# Notes on a minibinder for an OmpR/PhoB-type domain

The surface covered here is mostly one helical stretch of the target, with small polar residues at one end, a hydrophobic and aromatic middle, and a basic far end. The target is an OmpR/PhoB-type domain-containing protein from Burkholderiales, and domains of this family typically bind DNA. The binder is a 78-residue helical minibinder. All structures and effects below are computed by prediction, and none has been confirmed by experiment.

Target sequence: MRRSRPVSSATELGDLRFDRDTRRATVRGEPLELSPREWMLLELLLSQRDRVVTKDQIGEAWALDRTEAGAPSSIEVYIHRLRRKLEQSGLSIRTVRGLGYLLEAEA

Starting binder sequence: SIERYFEDIVRELLILAREEGDDPGYIEMLERFLYRLDQGELSEEQVRDEIRRLIAQASEPHRSDFRFLLRAIEEAMQ

Predicted starting complex, target first:
Amino acid sequence: MRRSRPVSSATELGDLRFDRDTRRATVRGEPLELSPREWMLLELLLSQRDRVVTKDQIGEAWALDRTEAGAPSSIEVYIHRLRRKLEQSGLSIRTVRGLGYLLEAEA
Amino acid sequence: SIERYFEDIVRELLILAREEGDDPGYIEMLERFLYRLDQGELSEEQVRDEIRRLIAQASEPHRSDFRFLLRAIEEAMQ
């Protein structure tokens, strides 16, 4: 009988290391301090890297958090803060006007 | 509307600053700015001028937030 292998919870992309088990992320070995919503946003973008993540998808992901309120007033603020924290990671977040956001590796 | 879109951005920055226990001076700057926006007192040019003043007053990392606001209003007007 073959056993299923557990799915790895750690992701390395560019200079970003993202570990769901320990809830830690680093860029070039330096810790990223992420708010809960920033963490969830990065997690979603990584799971869908190279694909557009719509604003509705982001809102729905945040709404599933038991913390009430659903989507915040402005997704753009969290994208801005995440972009700043991902500087020098080799990753970028592209705005796809009218649709959402796309995480991609630069090189 | 563009005013409501921009106001929502400022409101979210304020919410985050309060949740993170950020510098009281920064929180006060955001509160004053949001109040003036909500009162409908500012033209687009006046909003840009106010953001530039806030950039001059703030230190990093807060200055980065105000630069982001300036880009946000400029992109919304295109």

On the target, the stretch runs from P72, S73 and S74 through E76, V77 and Y78 to H80, R81 and R84. E38 and K55 lie in helices beside it. The binder approaches with helices 1 and 4. On helix 1, Y5 and D8 face the E76 and S73 end, I9 and L13 pack on V77, E12 reaches P72, V77 and Y78, and L16 and E20 meet R81. On helix 4, F68 packs on E76, V77 and H80, D65 pairs with H80 and R84, and P61 touches R84. This starting design is the first current lead.

## 1. Variant F68Y

The mutation replaces the phenylalanine at binder position 68, on helix 4, with tyrosine. This variant underperforms the current lead in silico. In the lead, F68 packs on the target's E76, V77 and H80. Y68 still packs on V77 and H80, and its side chain gains a hydrogen bond to the backbone of V77, but the packing on E76 is gone. A likely reason is that the added hydroxyl brings polarity to a spot that suits a plain hydrophobic ring, and the new hydrogen bond does not make up for it. F68 stays.

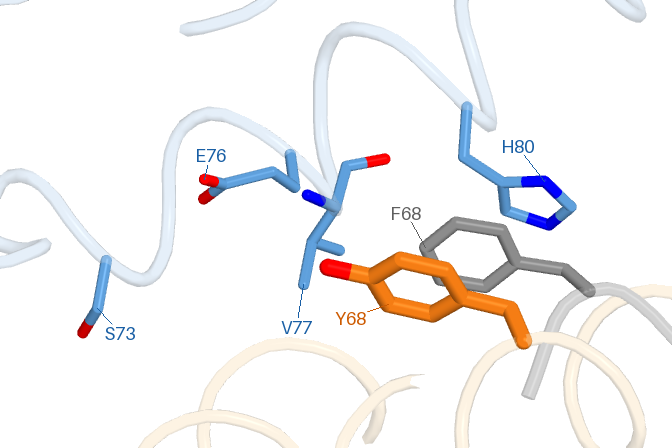
Close-up of F68Y with target residues S73, E76, V77 and H80; the old side chain is gray, the new one orange and the target's residues blue. In every panel, a dashed line is a polar contact in that particular model; the description keeps to bonds found in a majority of the models.

## 2. Variant L16Y, E20P

Two mutations on helix 1 come together: L16 becomes tyrosine and E20 becomes proline. The predicted effect is negative. L16 packs on the target's Y78 and R81; Y16 keeps both, adds V77 and forms a hydrogen bond with E38. E20 sits near E38, a like-charge neighbor, but also forms a salt bridge with R81, and P20 has no steady contact with the target. Nearby, the binder's E12 trades its contacts with Y78 for a hydrogen bond to S74, and L13 no longer packs on V77. Losing the charge pair with R81 may contribute, but the two mutations cannot be separated here. Neither is carried forward.

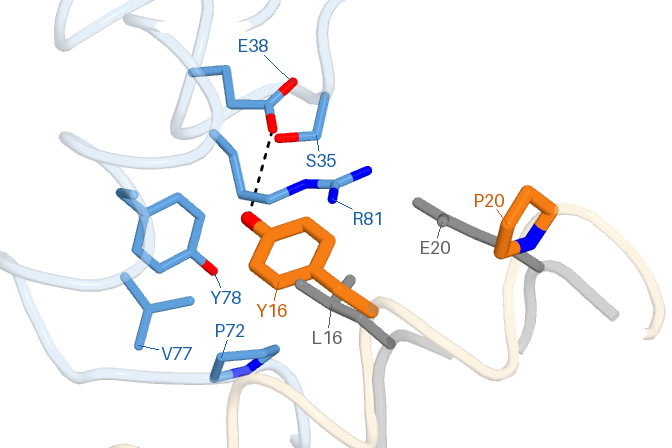
Close-up of L16Y, E20P, with the old binder laid onto the new pose and target residues S35, E38, P72, V77, Y78 and R81 drawn.

## 3. Variant I9Y, D65V

This variant changes both contacting helices, with I9 on helix 1 becoming tyrosine and D65 on helix 4 becoming valine. The pair is computed to be strongly unfavorable. In the lead, I9 packs on the target's V77, while D65 forms a hydrogen bond with H80 and a salt bridge with R84. For the variant, the prediction settles on no reliable placement of either new side chain, so there are no new contacts to interpret. Valine cannot carry the charge that D65 offers to R84, which may be part of the loss, but the share of each mutation is unknown. The lead keeps I9 and D65.

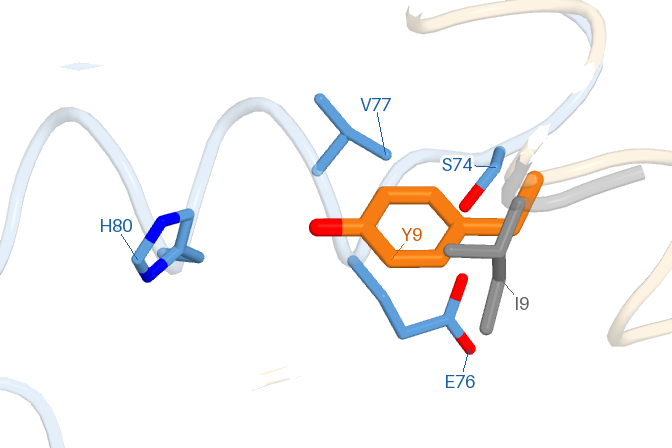
Close-up of I9Y, with the variant laid onto the earlier design's pose and target residues S74, E76, V77 and H80 drawn.

## 4. Variant P61D

The proline at position 61, on helix 4 of the binder, becomes aspartate. In silico, the variant performs about level with the current lead. P61 packs on the target's R84, and its backbone makes a hydrogen bond to the same residue. D61 has only marginal contact with R84, even though an acid might be expected to attract a basic partner. Elsewhere, the binder's E12 gains a hydrogen bond to S73, which may offset some of what is lost. P61 is retained.

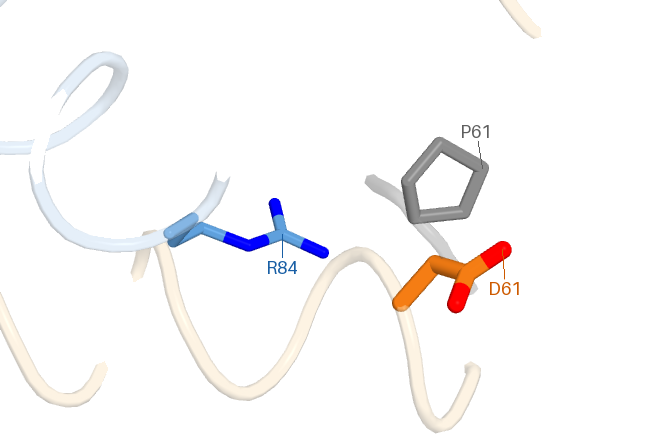
Close-up of P61D with target residue R84 drawn.

## 5. Variant F68W

Position 68 on helix 4 changes again, this time from phenylalanine to tryptophan. The predicted effect is close to neutral. W68 packs on the same target residues as F68 does: E76, V77 and H80. The one listed loss is at a neighbor, where the backbone of P61 no longer forms its hydrogen bond to R84. The site appears to accept a larger aromatic side chain as long as the packing on E76 is kept. With no gain predicted, F68 remains in the lead.

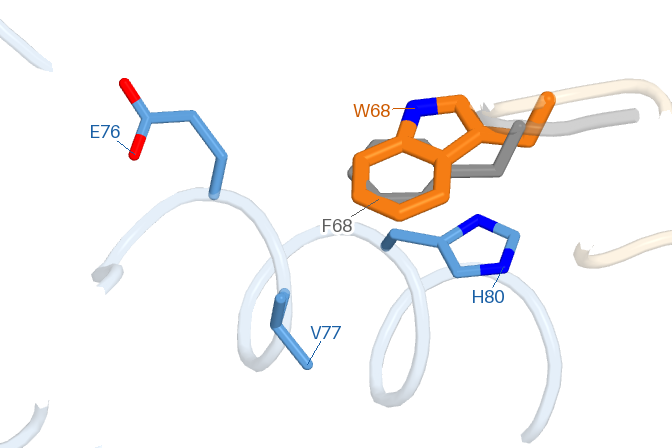
Close-up of F68W with target residues E76, V77 and H80 drawn.

## 6. Variant L16I

The leucine at position 16, on helix 1 of the binder, becomes isoleucine. This variant outperforms the current lead in silico. Both L16 and I16 pack on the target's Y78 and R81, and no other contact is listed as changing. The two side chains are equal in size and hydrophobicity and differ only in branching, so a subtle difference in fit is possible, but the contacts do not explain the gain. L16I is carried forward, and the new lead has I16.

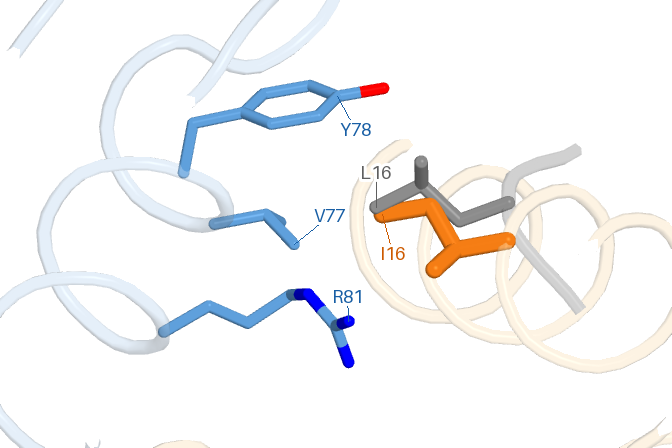
Close-up of L16I with target residues V77, Y78 and R81 drawn.

## 7. Variant L13F

On helix 1, the leucine at position 13 is exchanged for phenylalanine. The mutation is computed to be unfavorable. L13 packs on the target's V77; F13 does too, and it also reaches H80. Other contacts appear around it: the binder's E12 packs on P72 and hydrogen-bonds to the backbone of S73, and D65 forms a salt bridge with R81. The listed contacts therefore grow while the prediction worsens, and they do not explain the result. The larger ring may simply be too bulky for this place. L13 stays.

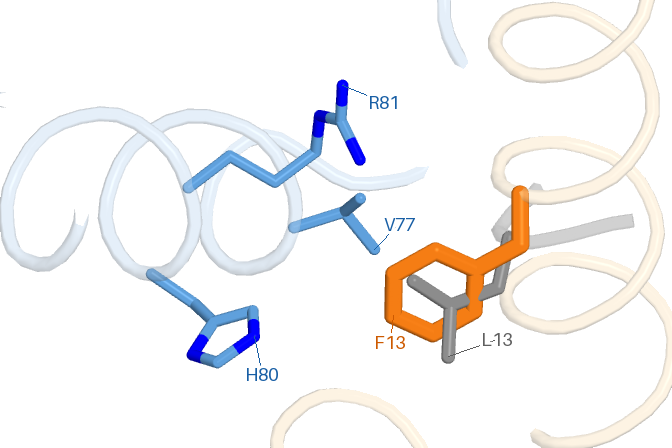
Close-up of L13F with target residues V77, H80 and R81 drawn.

## 8. Variant F68Y

The phenylalanine-to-tyrosine mutation at position 68 returns, now in a lead that carries I16. The predicted effect is strongly negative. Y68 packs on the target's V77 and H80 but, as before, not on E76, and this time it has no hydrogen bond of its own. Two salt bridges appear elsewhere, from the binder's E20 to K85 and from D65 to R81, and they do not rescue the variant. The result again fits a site that disfavors a polar group on the ring. F68 is kept.

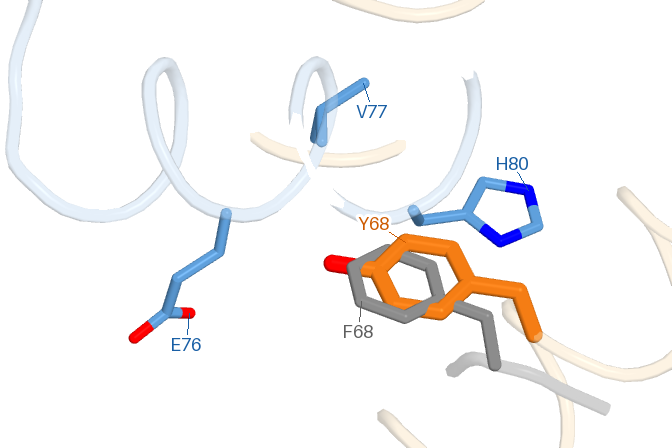
Close-up of F68Y with target residues E76, V77 and H80 drawn.

## 9. Variant E12D, I16E

Two helix 1 positions change together: E12 becomes aspartate and I16 becomes glutamate. The combination comes out roughly even with the current lead in silico. In this lead, E12 forms a salt bridge with the target's R37, hydrogen-bonds to S73 and Y78, and packs on S74, V77 and Y78. The shorter D12 loses R37 and Y78 but hydrogen-bonds to S74 and to the backbone of S73 and S74. E16 still packs on Y78 and R81 and gains hydrogen bonds to S35 and Y78, yet it places a negative charge near E38. The binder's E20 also picks up a salt bridge with K85. Gains and losses may cancel, though the pair hides what each mutation does alone. Neither is adopted.

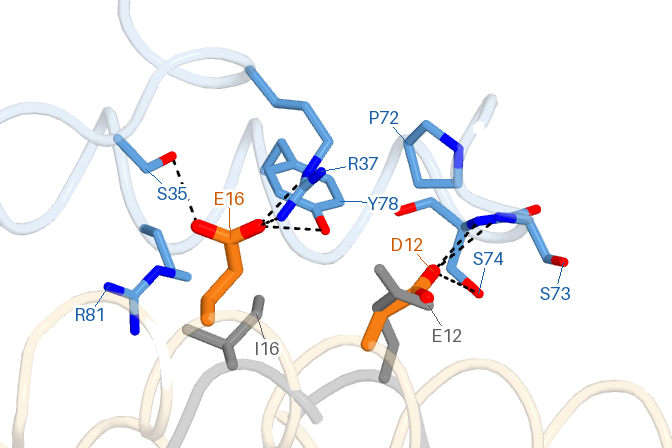
Close-up of E12D, I16E with target residues S35, R37, P72, S73, S74, Y78 and R81 drawn.

## 10. Variant I9M

The isoleucine at position 9, on helix 1, becomes methionine. The mutation is computed to be favorable. I9 packs on the target's V77, and M9 keeps that contact while also packing on E76. The binder's E12 now packs on P72 and hydrogen-bonds to the backbone of S73. A plausible reason is methionine's longer side chain, which stays hydrophobic but reaches further. I9M joins L16I in the new lead.

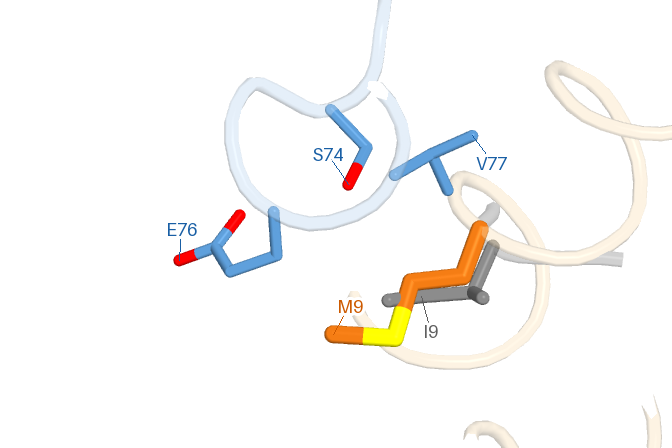
Close-up of I9M with target residues S74, E76 and V77 drawn.

## 11. Variant L54Y

This mutation lies away from the contacting helices: L54, on helix 3 of the binder, becomes tyrosine. The predicted effect is essentially neutral. Neither L54 nor Y54 holds a steady contact with the target. The only listed change is that the binder's E12 also packs on S73. A residue this far from the target has little direct means of improving the interface, which fits the outcome. L54 remains.

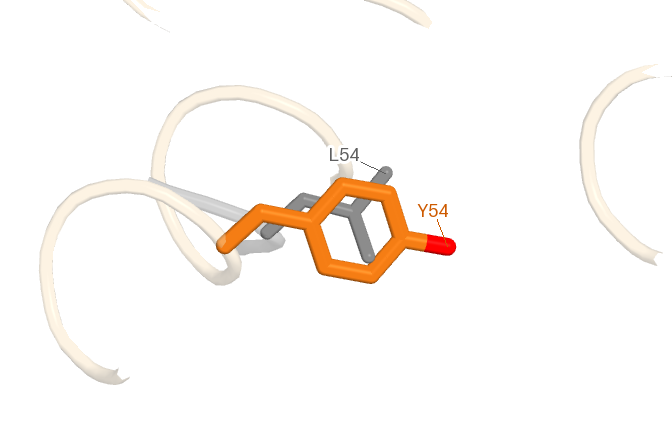
Close-up of L54Y, where no target residue is close enough to be drawn.

## 12. Variant E12S

The glutamate at position 12, in the middle of helix 1's contact face, becomes serine. The variant underperforms the current lead in silico. E12 forms a salt bridge with the target's R37, hydrogen-bonds to Y78 and the backbone of S73, and packs on P72, V77 and Y78. S12 packs only on S74 and V77. The binder's D8 also loses its packing on S73, while D65 gains a salt bridge with R81. Serine is probably too short to replace what glutamate reaches, Y78 included. E12 stays.

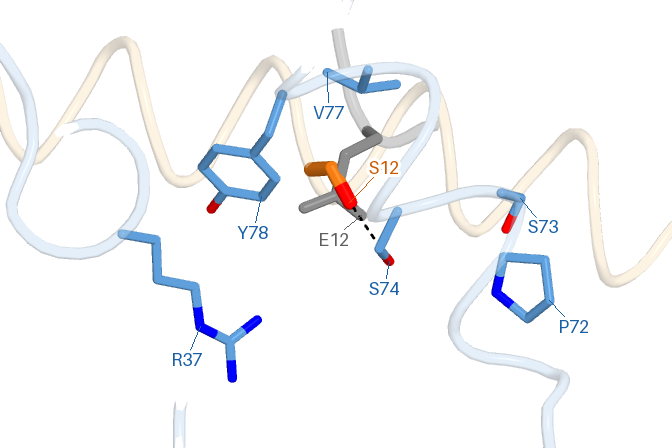
Close-up of E12S with target residues R37, P72, S73, S74, V77 and Y78 drawn.

## 13. Variant D8R, E12L

Two mutations one helical turn apart on helix 1 are combined, D8 to arginine and E12 to leucine. Their joint effect is predicted to be about neutral. D8 packs on the target's S73, whereas R8 hardly meets it. L12 gives up the salt bridge with R37 and the hydrogen bonds of E12, but it packs on S74, V77 and Y78. Alongside, the binder's Y5 packs on P72 and S73, and M9 packs on S73. Added hydrophobic packing may balance the lost polar contacts, without showing which mutation matters. The lead keeps D8 and E12.

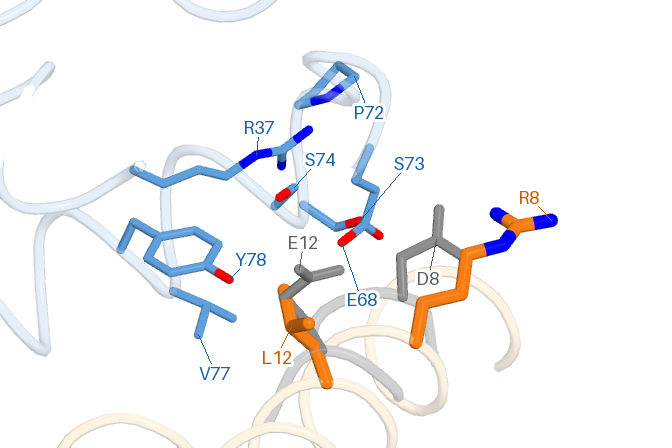
Close-up of E12L, D8R with target residues R37, E68, P72, S73, S74, V77 and Y78 drawn.

## 14. Variant E12A

At position 12 on helix 1, glutamate gives way to alanine. The mutation is computed to be unfavorable. A12 packs on the target's V77 and nothing else, so the contacts of E12 with R37, P72, S73 and Y78 all disappear. The binder's D8 loses S73 and M9 loses E76, while L13 gains packing on R81 and D65 a salt bridge with R81. As with serine, the side chain is probably too small for this site. E12 is retained.

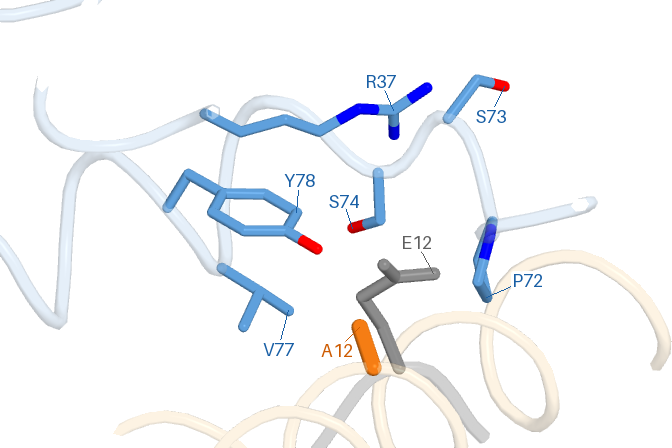
Close-up of E12A with target residues R37, P72, S73, S74, V77 and Y78 drawn.

## 15. Variant E12T

Threonine now takes the place of E12 on helix 1. In silico, it is nearly indistinguishable from the current lead. T12 lacks the salt bridge with the target's R37, the hydrogen bonds and the packing on P72, but it still packs on V77 and Y78. Since this uncharged side chain costs little in the prediction, the negative charge at position 12 seems dispensable, and packing on Y78 may be what separates threonine from serine and alanine. E12 remains in the lead.

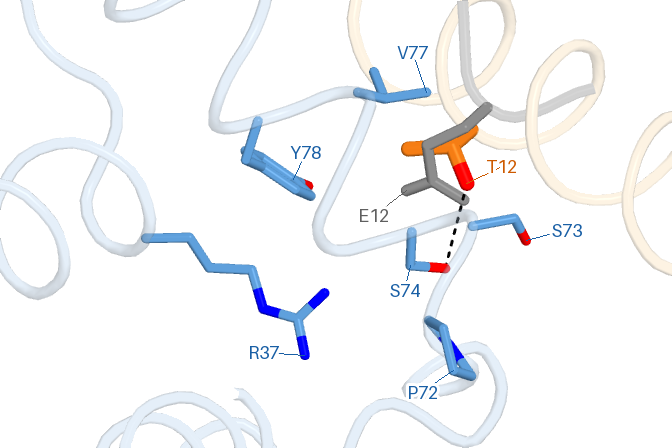
Close-up of E12T with target residues R37, P72, S73, S74, V77 and Y78 drawn.

## 16. Variant F68Y

Tyrosine is placed at position 68 of helix 4 once more, now with both M9 and I16 present. The variant falls far below the current lead in silico. The side chain of Y68 hydrogen-bonds to the backbone of the target's E76 and packs on V77 and H80, but the packing of F68 on E76 is lost, and M9 loses its own packing there. The binder's E19 comes near the target's E68, which has the same charge, while D65 gains a salt bridge with R81. Once again, the hydroxyl's polarity seems a poor match for this site. F68 stays.

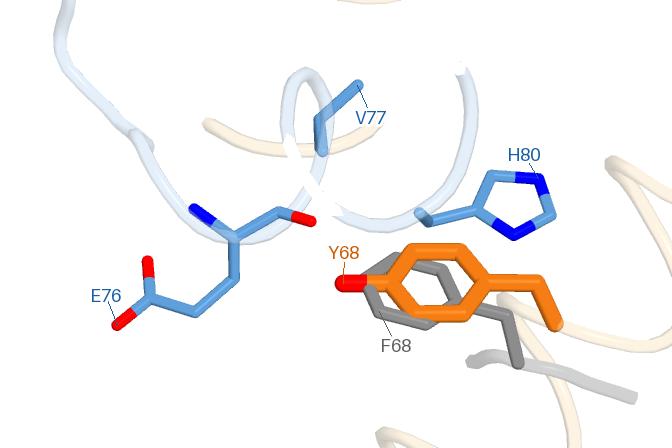
Close-up of F68Y with target residues E76, V77 and H80 drawn.

## 17. Variant D8G, E12Q

Helix 1 receives two mutations at once, D8 to glycine and E12 to glutamine. Together they outperform the current lead in silico. G8 has little contact with the target's S73, where D8 had packed. Q12 gives up the salt bridge with R37 but hydrogen-bonds to S74 and Y78 and packs on S74, V77 and Y78. The binder's Y5 gains a hydrogen bond to K55 and packing on P72 and S73. Glutamine is about as long as glutamate and still polar, so it can keep its hold on Y78 without the charge. How much comes from Q12 and how much from G8 is not resolved. Both mutations are carried forward.

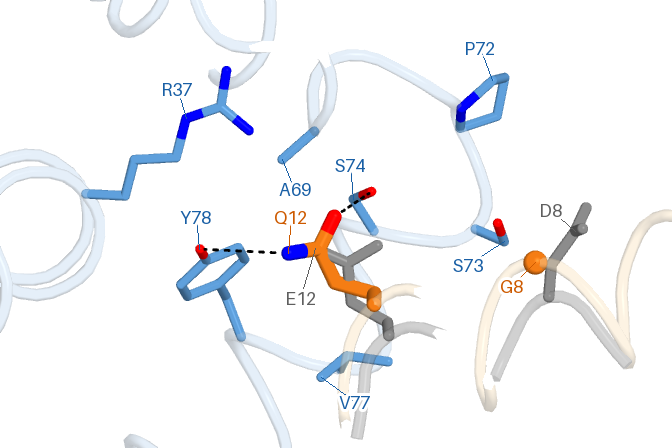
Close-up of E12Q, D8G with target residues R37, A69, P72, S73, S74, V77 and Y78 drawn.

## The final design

The last lead is the best design overall. It combines D8G, I9M, E12Q and L16I, and it is predicted to be far better than the starting design, with a confidently modelled interface.

Final binder sequence: SIERYFEGMVRQLLIIAREEGDDPGYIEMLERFLYRLDQGELSEEQVRDEIRRLIAQASEPHRSDFRFLLRAIEEAMQ

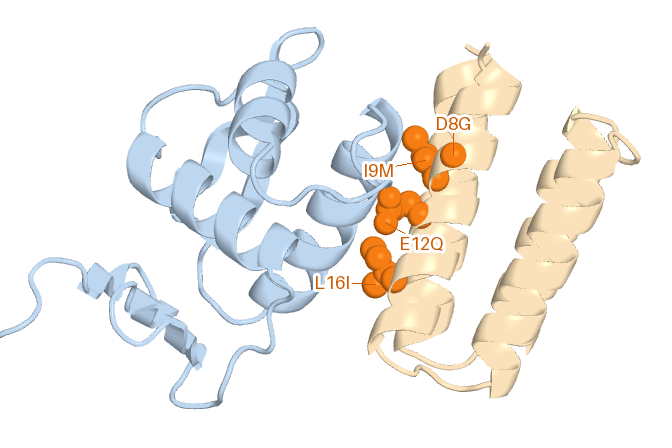
The whole final complex, with the target in pale blue, the binder in pale orange and the side chains that differ from the start as orange spheres.

## What this target wants from a binder

The predictions favor a binder that lays a mostly hydrophobic helix along V77 and Y78 and places polar or charged groups at the edges. Position 68 calls for an aromatic side chain without a hydroxyl: phenylalanine is preferred, tryptophan is about equal, and tyrosine is unfavorable in every lead tested. Position 9 favors a long, flexible hydrophobic residue, with methionine reaching both V77 and E76. At position 16, isoleucine is favored over leucine for reasons the contacts leave open, and at position 13 leucine is favored over phenylalanine.

Position 12 needs enough side chain to stay in touch with Y78. Serine and alanine are too small by this measure, threonine holds level with glutamate, and glutamine appears in the best design, though only together with D8G. A negative charge here does not seem essential. Position 8 tolerates the loss of its packing on S73 in the combinations tried, but no variant tests it alone.

Toward the basic end of the target, acidic side chains are the natural partners. E20 pairs with R81 and D65 with R84, and both persist in the final design. The variants that removed them did worse, but each also carried a second mutation, so their value is likely rather than shown. P61 seems less critical, since aspartate there is predicted to be neutral. What to avoid, on these predictions, is a hydroxyl on the ring at position 68, a bulkier ring at position 13 and a very small side chain at position 12.